Editing a minibinder against a PDZ domain-containing protein

The target is a PDZ domain-containing protein from Halomonadaceae.

Target sequence: MQLGVYTTPHESGVEIHAILEGSVAEQAGLEAGDIILEAAGESLARPADLTGLVRQQRPGTLLPLFIRRDGDEREVLARFPPRST

Starting binder: DPYYRFLDRFLRFLERAGFPRRIRNIAREMFEFILRRARSEEEAVEQIEDMVEQFLDQIEDYDEEEREEVEELRRMLARLRARAAAAAAAAR

All structures and binding outcomes here are computer predictions, not measurements.

1. Problem: The binder's Q54, in helix 3, hydrogen-bonds to the backbone of target T7 and packs against target P47. What follows from Q to E at position 54? Solution: The candidate comes out far behind the starting design in the prediction, with no reliable placement on the target. Glutamate keeps glutamine's shape but adds a charge and loses the amide's hydrogen-bond donor, which the target backbone may need.

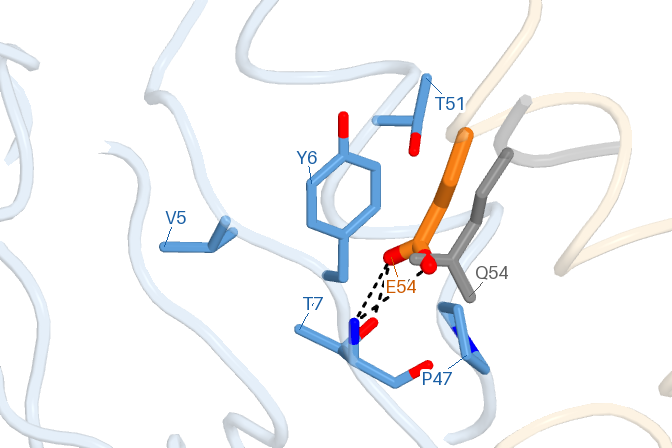
Q to E at position 54 near target Y6, T7 and P47, with the old side chain gray, the new one orange and target residues blue. Throughout, dashed lines are the polar contacts of just the one model drawn; some don't hold up in repeat predictions, and the text doesn't count them.

2. Problem: In helix 2, binder E29 grazes target H17 and M30 rests on Y6 and H17. In helix 3, Q47 meets target P9 and D57 forms a salt bridge with R55. How do E to I at position 29, M to F at 30, Q to M at 47 and D to S at 57 fare together? Solution: They rank far lower, and the docking is uncertain. A rigid ring at 30 or the missing charge at 57 could matter, but the edits cannot be separated.

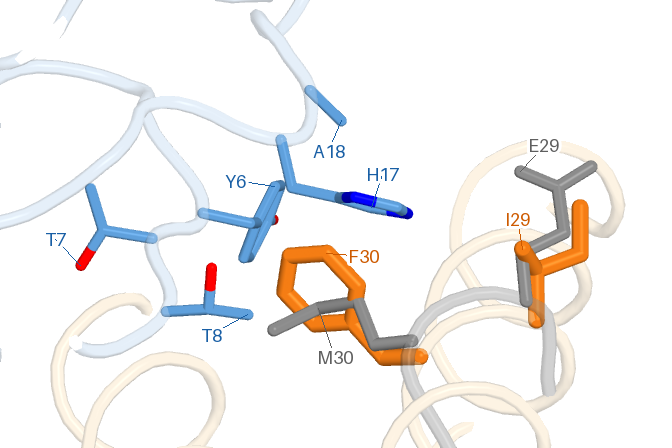
M to F at position 30 and E to I at 29, with target Y6, T8 and H17.

3. Problem: What about Q to M at position 54, the binder's link to target T7 and P47? Solution: This candidate falls far behind, lacking a dependable pose. Methionine is neutral and similar in length, so its failure alongside glutamate's suggests that the amide itself matters.

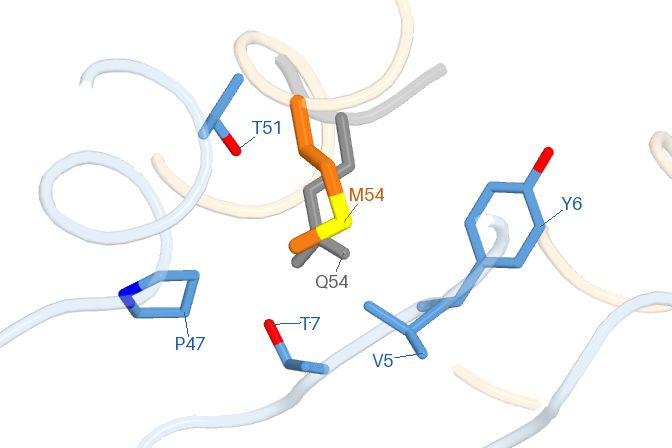
Q to M at position 54, with target Y6, T7 and P47.

4. Problem: Binder I23, in helix 2, packs against target L20. What does I to P at position 23 do? Solution: It ranks lower. P23 only brushes target Y6, although binder E29 gains a hydrogen bond to target H17. Proline probably gives up useful hydrophobic packing and may strain the helix.

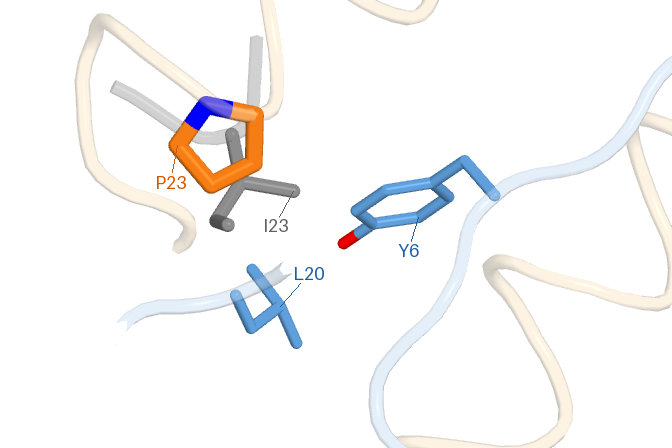
I to P at position 23, with target Y6 and L20.

5. Problem: Binder R22 skims target L20 and E21, E29 skims H17, Q54 holds T7 and P47, and F55 lies against Y6. What comes of R to Y at position 22, E to F at 29, Q to M at 54 and F to L at 55? Solution: The prediction puts the candidate far behind and cannot place it convincingly. M54 alone does similar damage, so little is learned about the other edits.

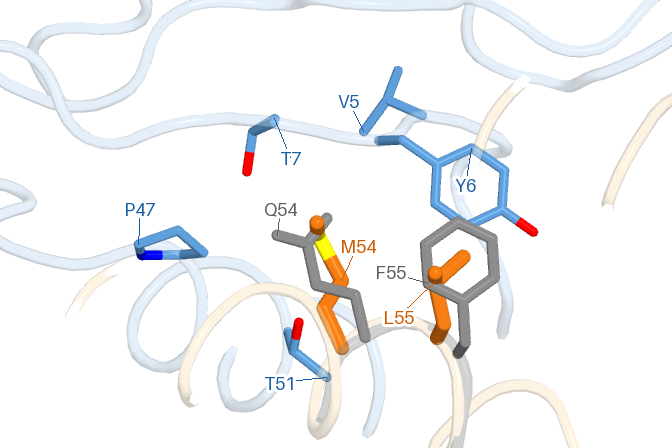
Q to M at position 54 and F to L at 55, laid onto the earlier design's pose beside target Y6, T7 and P47.

6. Problem: Binder R22 lightly touches target L20 and E21, D57 pairs with R55, and Q58 hydrogen-bonds to Q2. How do R to I at position 22, D to I at 57 and Q to Y at 58 compare? Solution: They come out behind. I22 makes no lasting contact, I57 grazes target Q2, T51 and R55, and Y58 packs on Q2, Y6 and L20. The added packing may not repay the lost salt bridge and hydrogen bond.

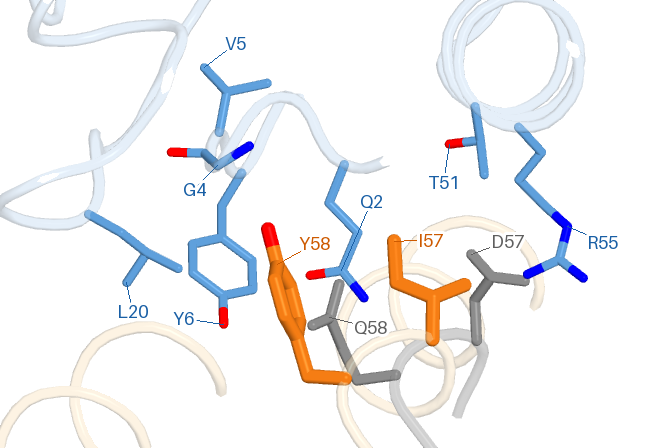
Q to Y at position 58 and D to I at 57, with target Q2, Y6, L20 and R55.

7. Problem: Binder I26, in helix 2, sits against target Y6 and A18. What is the effect of I to K at position 26? Solution: The candidate ranks far lower, with no trustworthy pose. A long, charged side chain likely suits this largely nonpolar spot poorly.

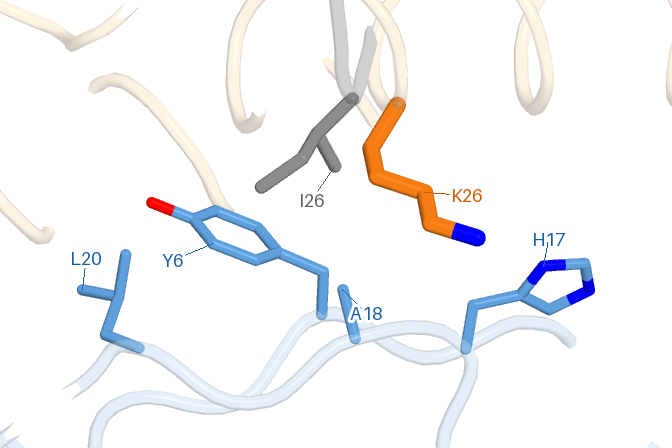
I to K at position 26, with target Y6, H17, A18 and L20.

8. Problem: Binder Q47 packs against target P9. Where does Q to L at position 47 land? Solution: It lands behind in the prediction, and its placement is doubtful. Leucine might be expected to suit a proline ring, so the contacts leave this unexplained.

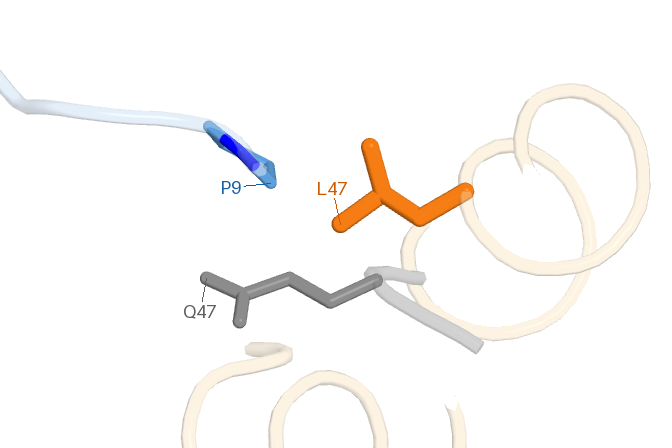
Q to L at position 47, with target P9.

9. Problem: How does I to F at position 26 fare, where the binder meets target Y6 and A18? Solution: It ranks far lower and finds no settled pose. Phenylalanine is hydrophobic but bulky, so space here is probably tight, which could also count against lysine.

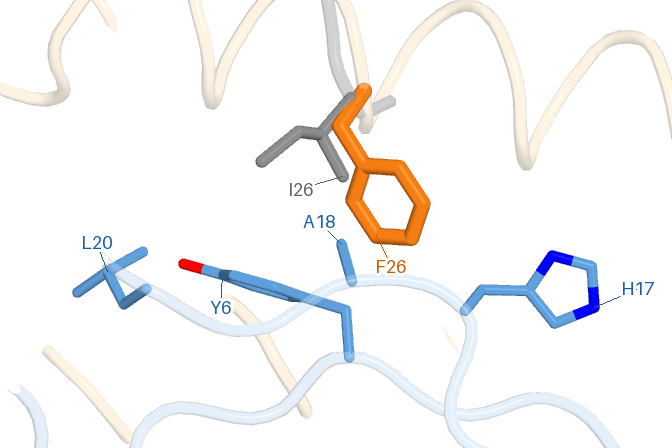
I to F at position 26, with target Y6, H17, A18 and L20.

10. Problem: Binder I23 touches target L20, D50 pairs with R46 and packs on P47, and Q58 bonds to Q2. What follows from I to W at position 23, D to N at 50 and Q to R at 58? Solution: The candidate trails far behind without a credible docking, so the starting design remains the current lead. Crowding at 23 or the altered charges could be responsible.

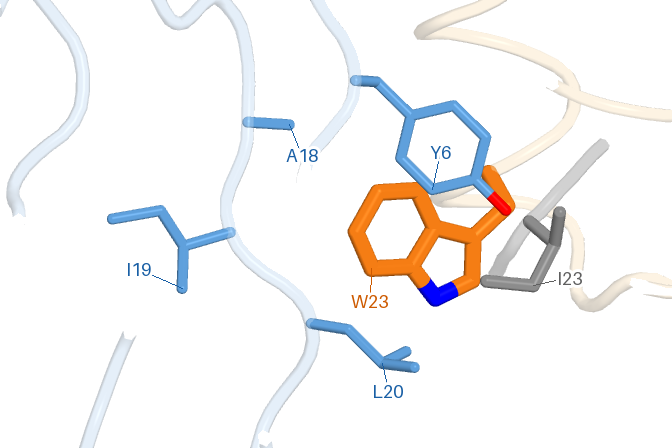
I to W at position 23, with target Y6, A18, I19 and L20.

11. Problem: Binder D1, in a loop, has no regular target contact, while I23 meets target L20, I26 meets Y6 and A18, and Q58 bonds to Q2. What about D to S at position 1, I to L at 23, I to V at 26 and Q to N at 58? Solution: The candidate comes out ahead, and all four edits pass into the current lead. S1 stays clear, L23 keeps target L20, V26 keeps A18 but leaves Y6, and N58 hydrogen-bonds to Y6. Binder R22 also bonds to the backbone of target I19, and M30 reaches T7. Shorter side chains may let the helices settle closer, though no single edit can be credited.

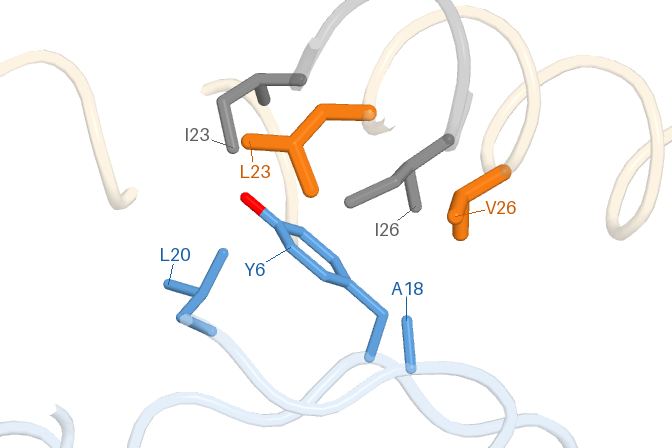
I to V at position 26 and I to L at 23, with target Y6, A18 and L20.

12. Problem: In the current lead, binder E29 has no consistent contact with the target. What does E to R at position 29 do? Solution: It ranks higher and is kept. R29 makes no regular contact either, so the contacts do not explain the gain. A longer-range charge effect is one possibility.

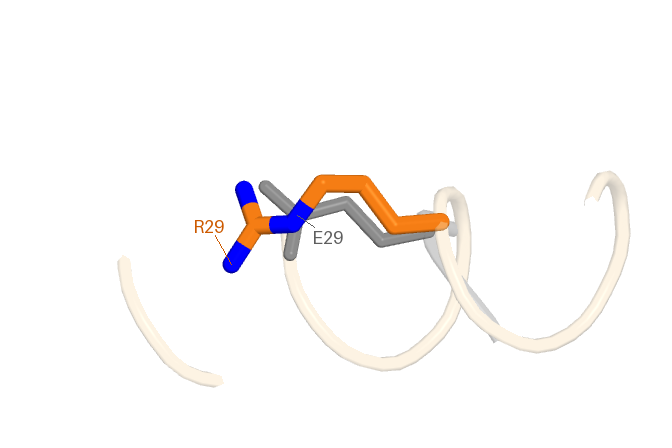
E to R at position 29, with no target residue close enough to draw.

13. Problem: Binder F33, in helix 2, packs on target T8 and H17, while L56 in helix 3 and A85 in helix 4 have no stable target contacts. How do F to S at position 33, L to V at 56 and A to E at 85 perform? Solution: The prediction puts them ahead, and all three join the current lead. S33 only skims target T8 and H17, while V56 and E85 stay clear. Binder L23 gains target Y6 and V26 gains H17, but R22 loses its bond to I19. Removing the ring may let helix 2 reseat, although that edit is not tested alone.

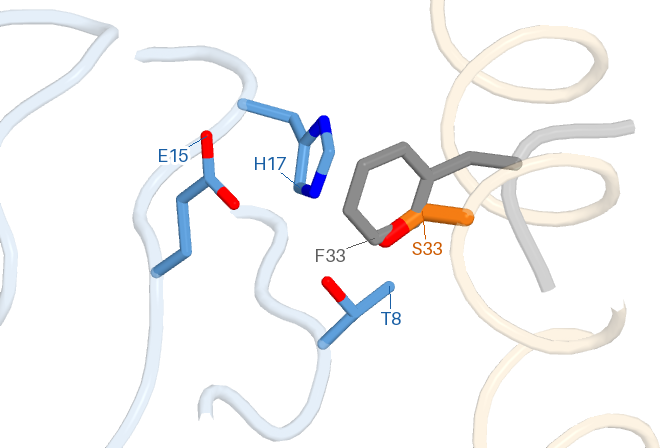
F to S at position 33, with target T8, E15 and H17.

14. Problem: Binder N58 hydrogen-bonds to target Y6. What happens with N to G at position 58? Solution: The candidate ranks lower than the current lead. G58 holds no contact with the target, so the lost bond is a likely cause, perhaps along with glycine's tendency to loosen helices.

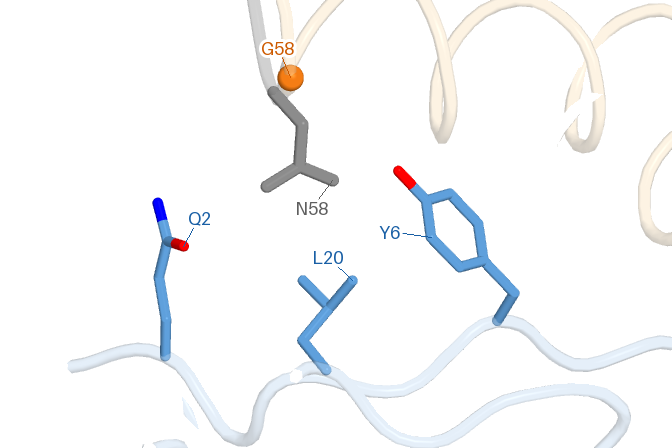
N to G at position 58, with target Q2, Y6 and L20.

15. Problem: Binder L23, M30 and F55 all pack on target Y6, and M30 also covers T7, T8 and H17. What comes of L to W at position 23, M to N at 30 and F to M at 55? Solution: They fall far behind, leaving the pose unresolved. Together they probably disrupt the hydrophobic fit around target Y6, but the blame cannot be divided.

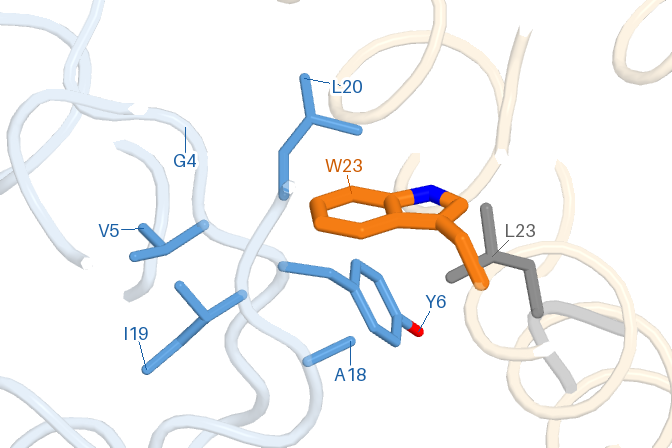
L to W at position 23, with target Y6, A18, I19 and L20.

16. Problem: How does N to L at position 58 compare, given the binder's hydrogen bond from there to target Y6? Solution: It ranks far lower. L58 and binder V26 now pack on target Y6, while Q54 loses its packing there. Leucine cannot replace the hydrogen bond and may also disturb its neighbors, which could explain why it fares worse than glycine.

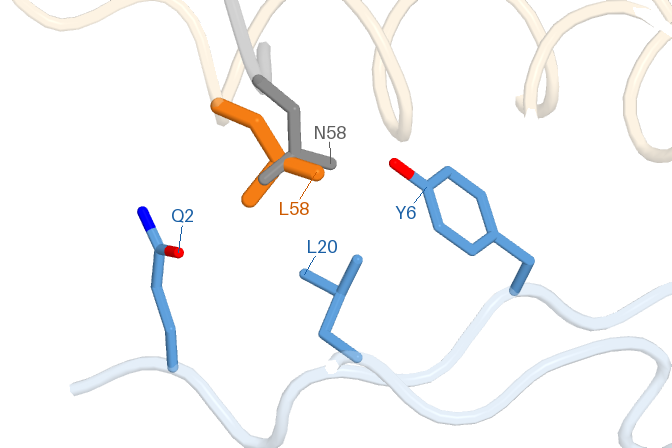
N to L at position 58, with target Q2, Y6 and L20.

17. Problem: Binder I48, in helix 3, makes no sustained target contact. What is the effect of I to L at position 48? Solution: The candidate comes out ahead and becomes the current lead. L48 also stays off the target, but binder S33 gains a hydrogen bond to target T8, while M30 loses T7. The benefit is presumably indirect, perhaps through repacking between the binder's helices.

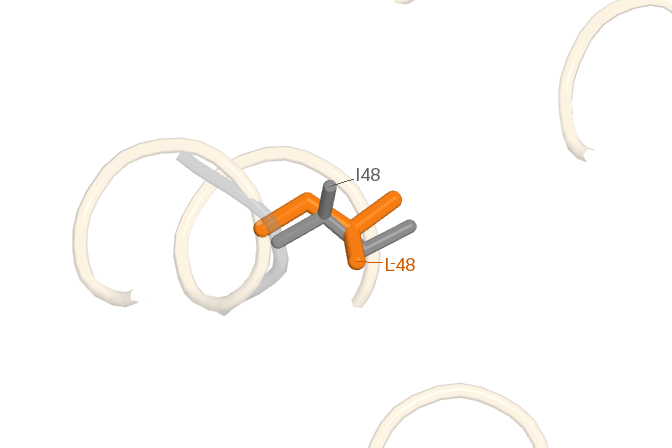
I to L at position 48, with no target residue close enough to draw.

Candidate 17 is the best overall, carrying the edits of candidates 11, 12 and 13 as well as its own. It ranks far higher than the starting design, and its interface is predicted with confidence.

Final binder: SPYYRFLDRFLRFLERAGFPRRLRNVARRMFESILRRARSEEEAVEQLEDMVEQFVDNIEDYDEEEREEVEELRRMLARLRARAEAAAAAAR

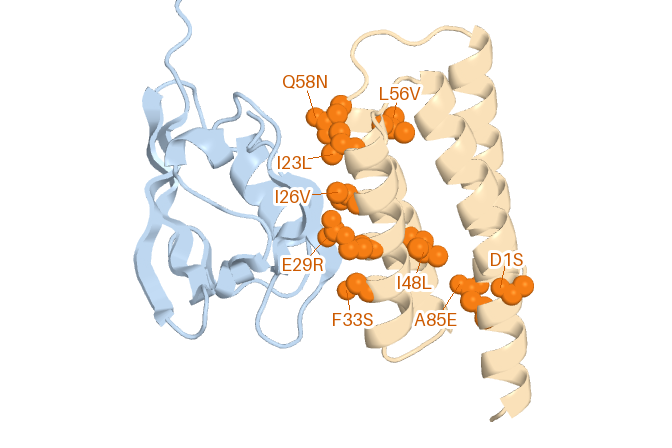
The final complex, with the target pale blue, the binder pale orange and the side chains that differ from the start as orange spheres.

The predictions favor a binder whose helices 2 and 3 surround target Y6. Binder L23, M30 and F55 supply hydrophobic packing against it, with L23 also meeting target L20, and M30 meeting T8 and H17. Position 26 appears to need a compact aliphatic side chain such as valine against target H17 and A18.

They also favor two amides: binder Q54 for the backbone of target T7, and N58 for target Y6. Binder Q47 is best kept against target P9. In the final model, binder D57 pairs with target R55, the small polar S33 bonds to T8, I34 packs on T8, and R37 rests on H10. Binder R29 and L48 help without direct contact.

The predictions disfavor glutamate or methionine at 54, glycine or leucine at 58, lysine or phenylalanine at 26, proline at 23 and leucine at 47. Tryptophan at 23 and replacements at 30, 55 or 57 look risky too, although they appear only alongside other edits.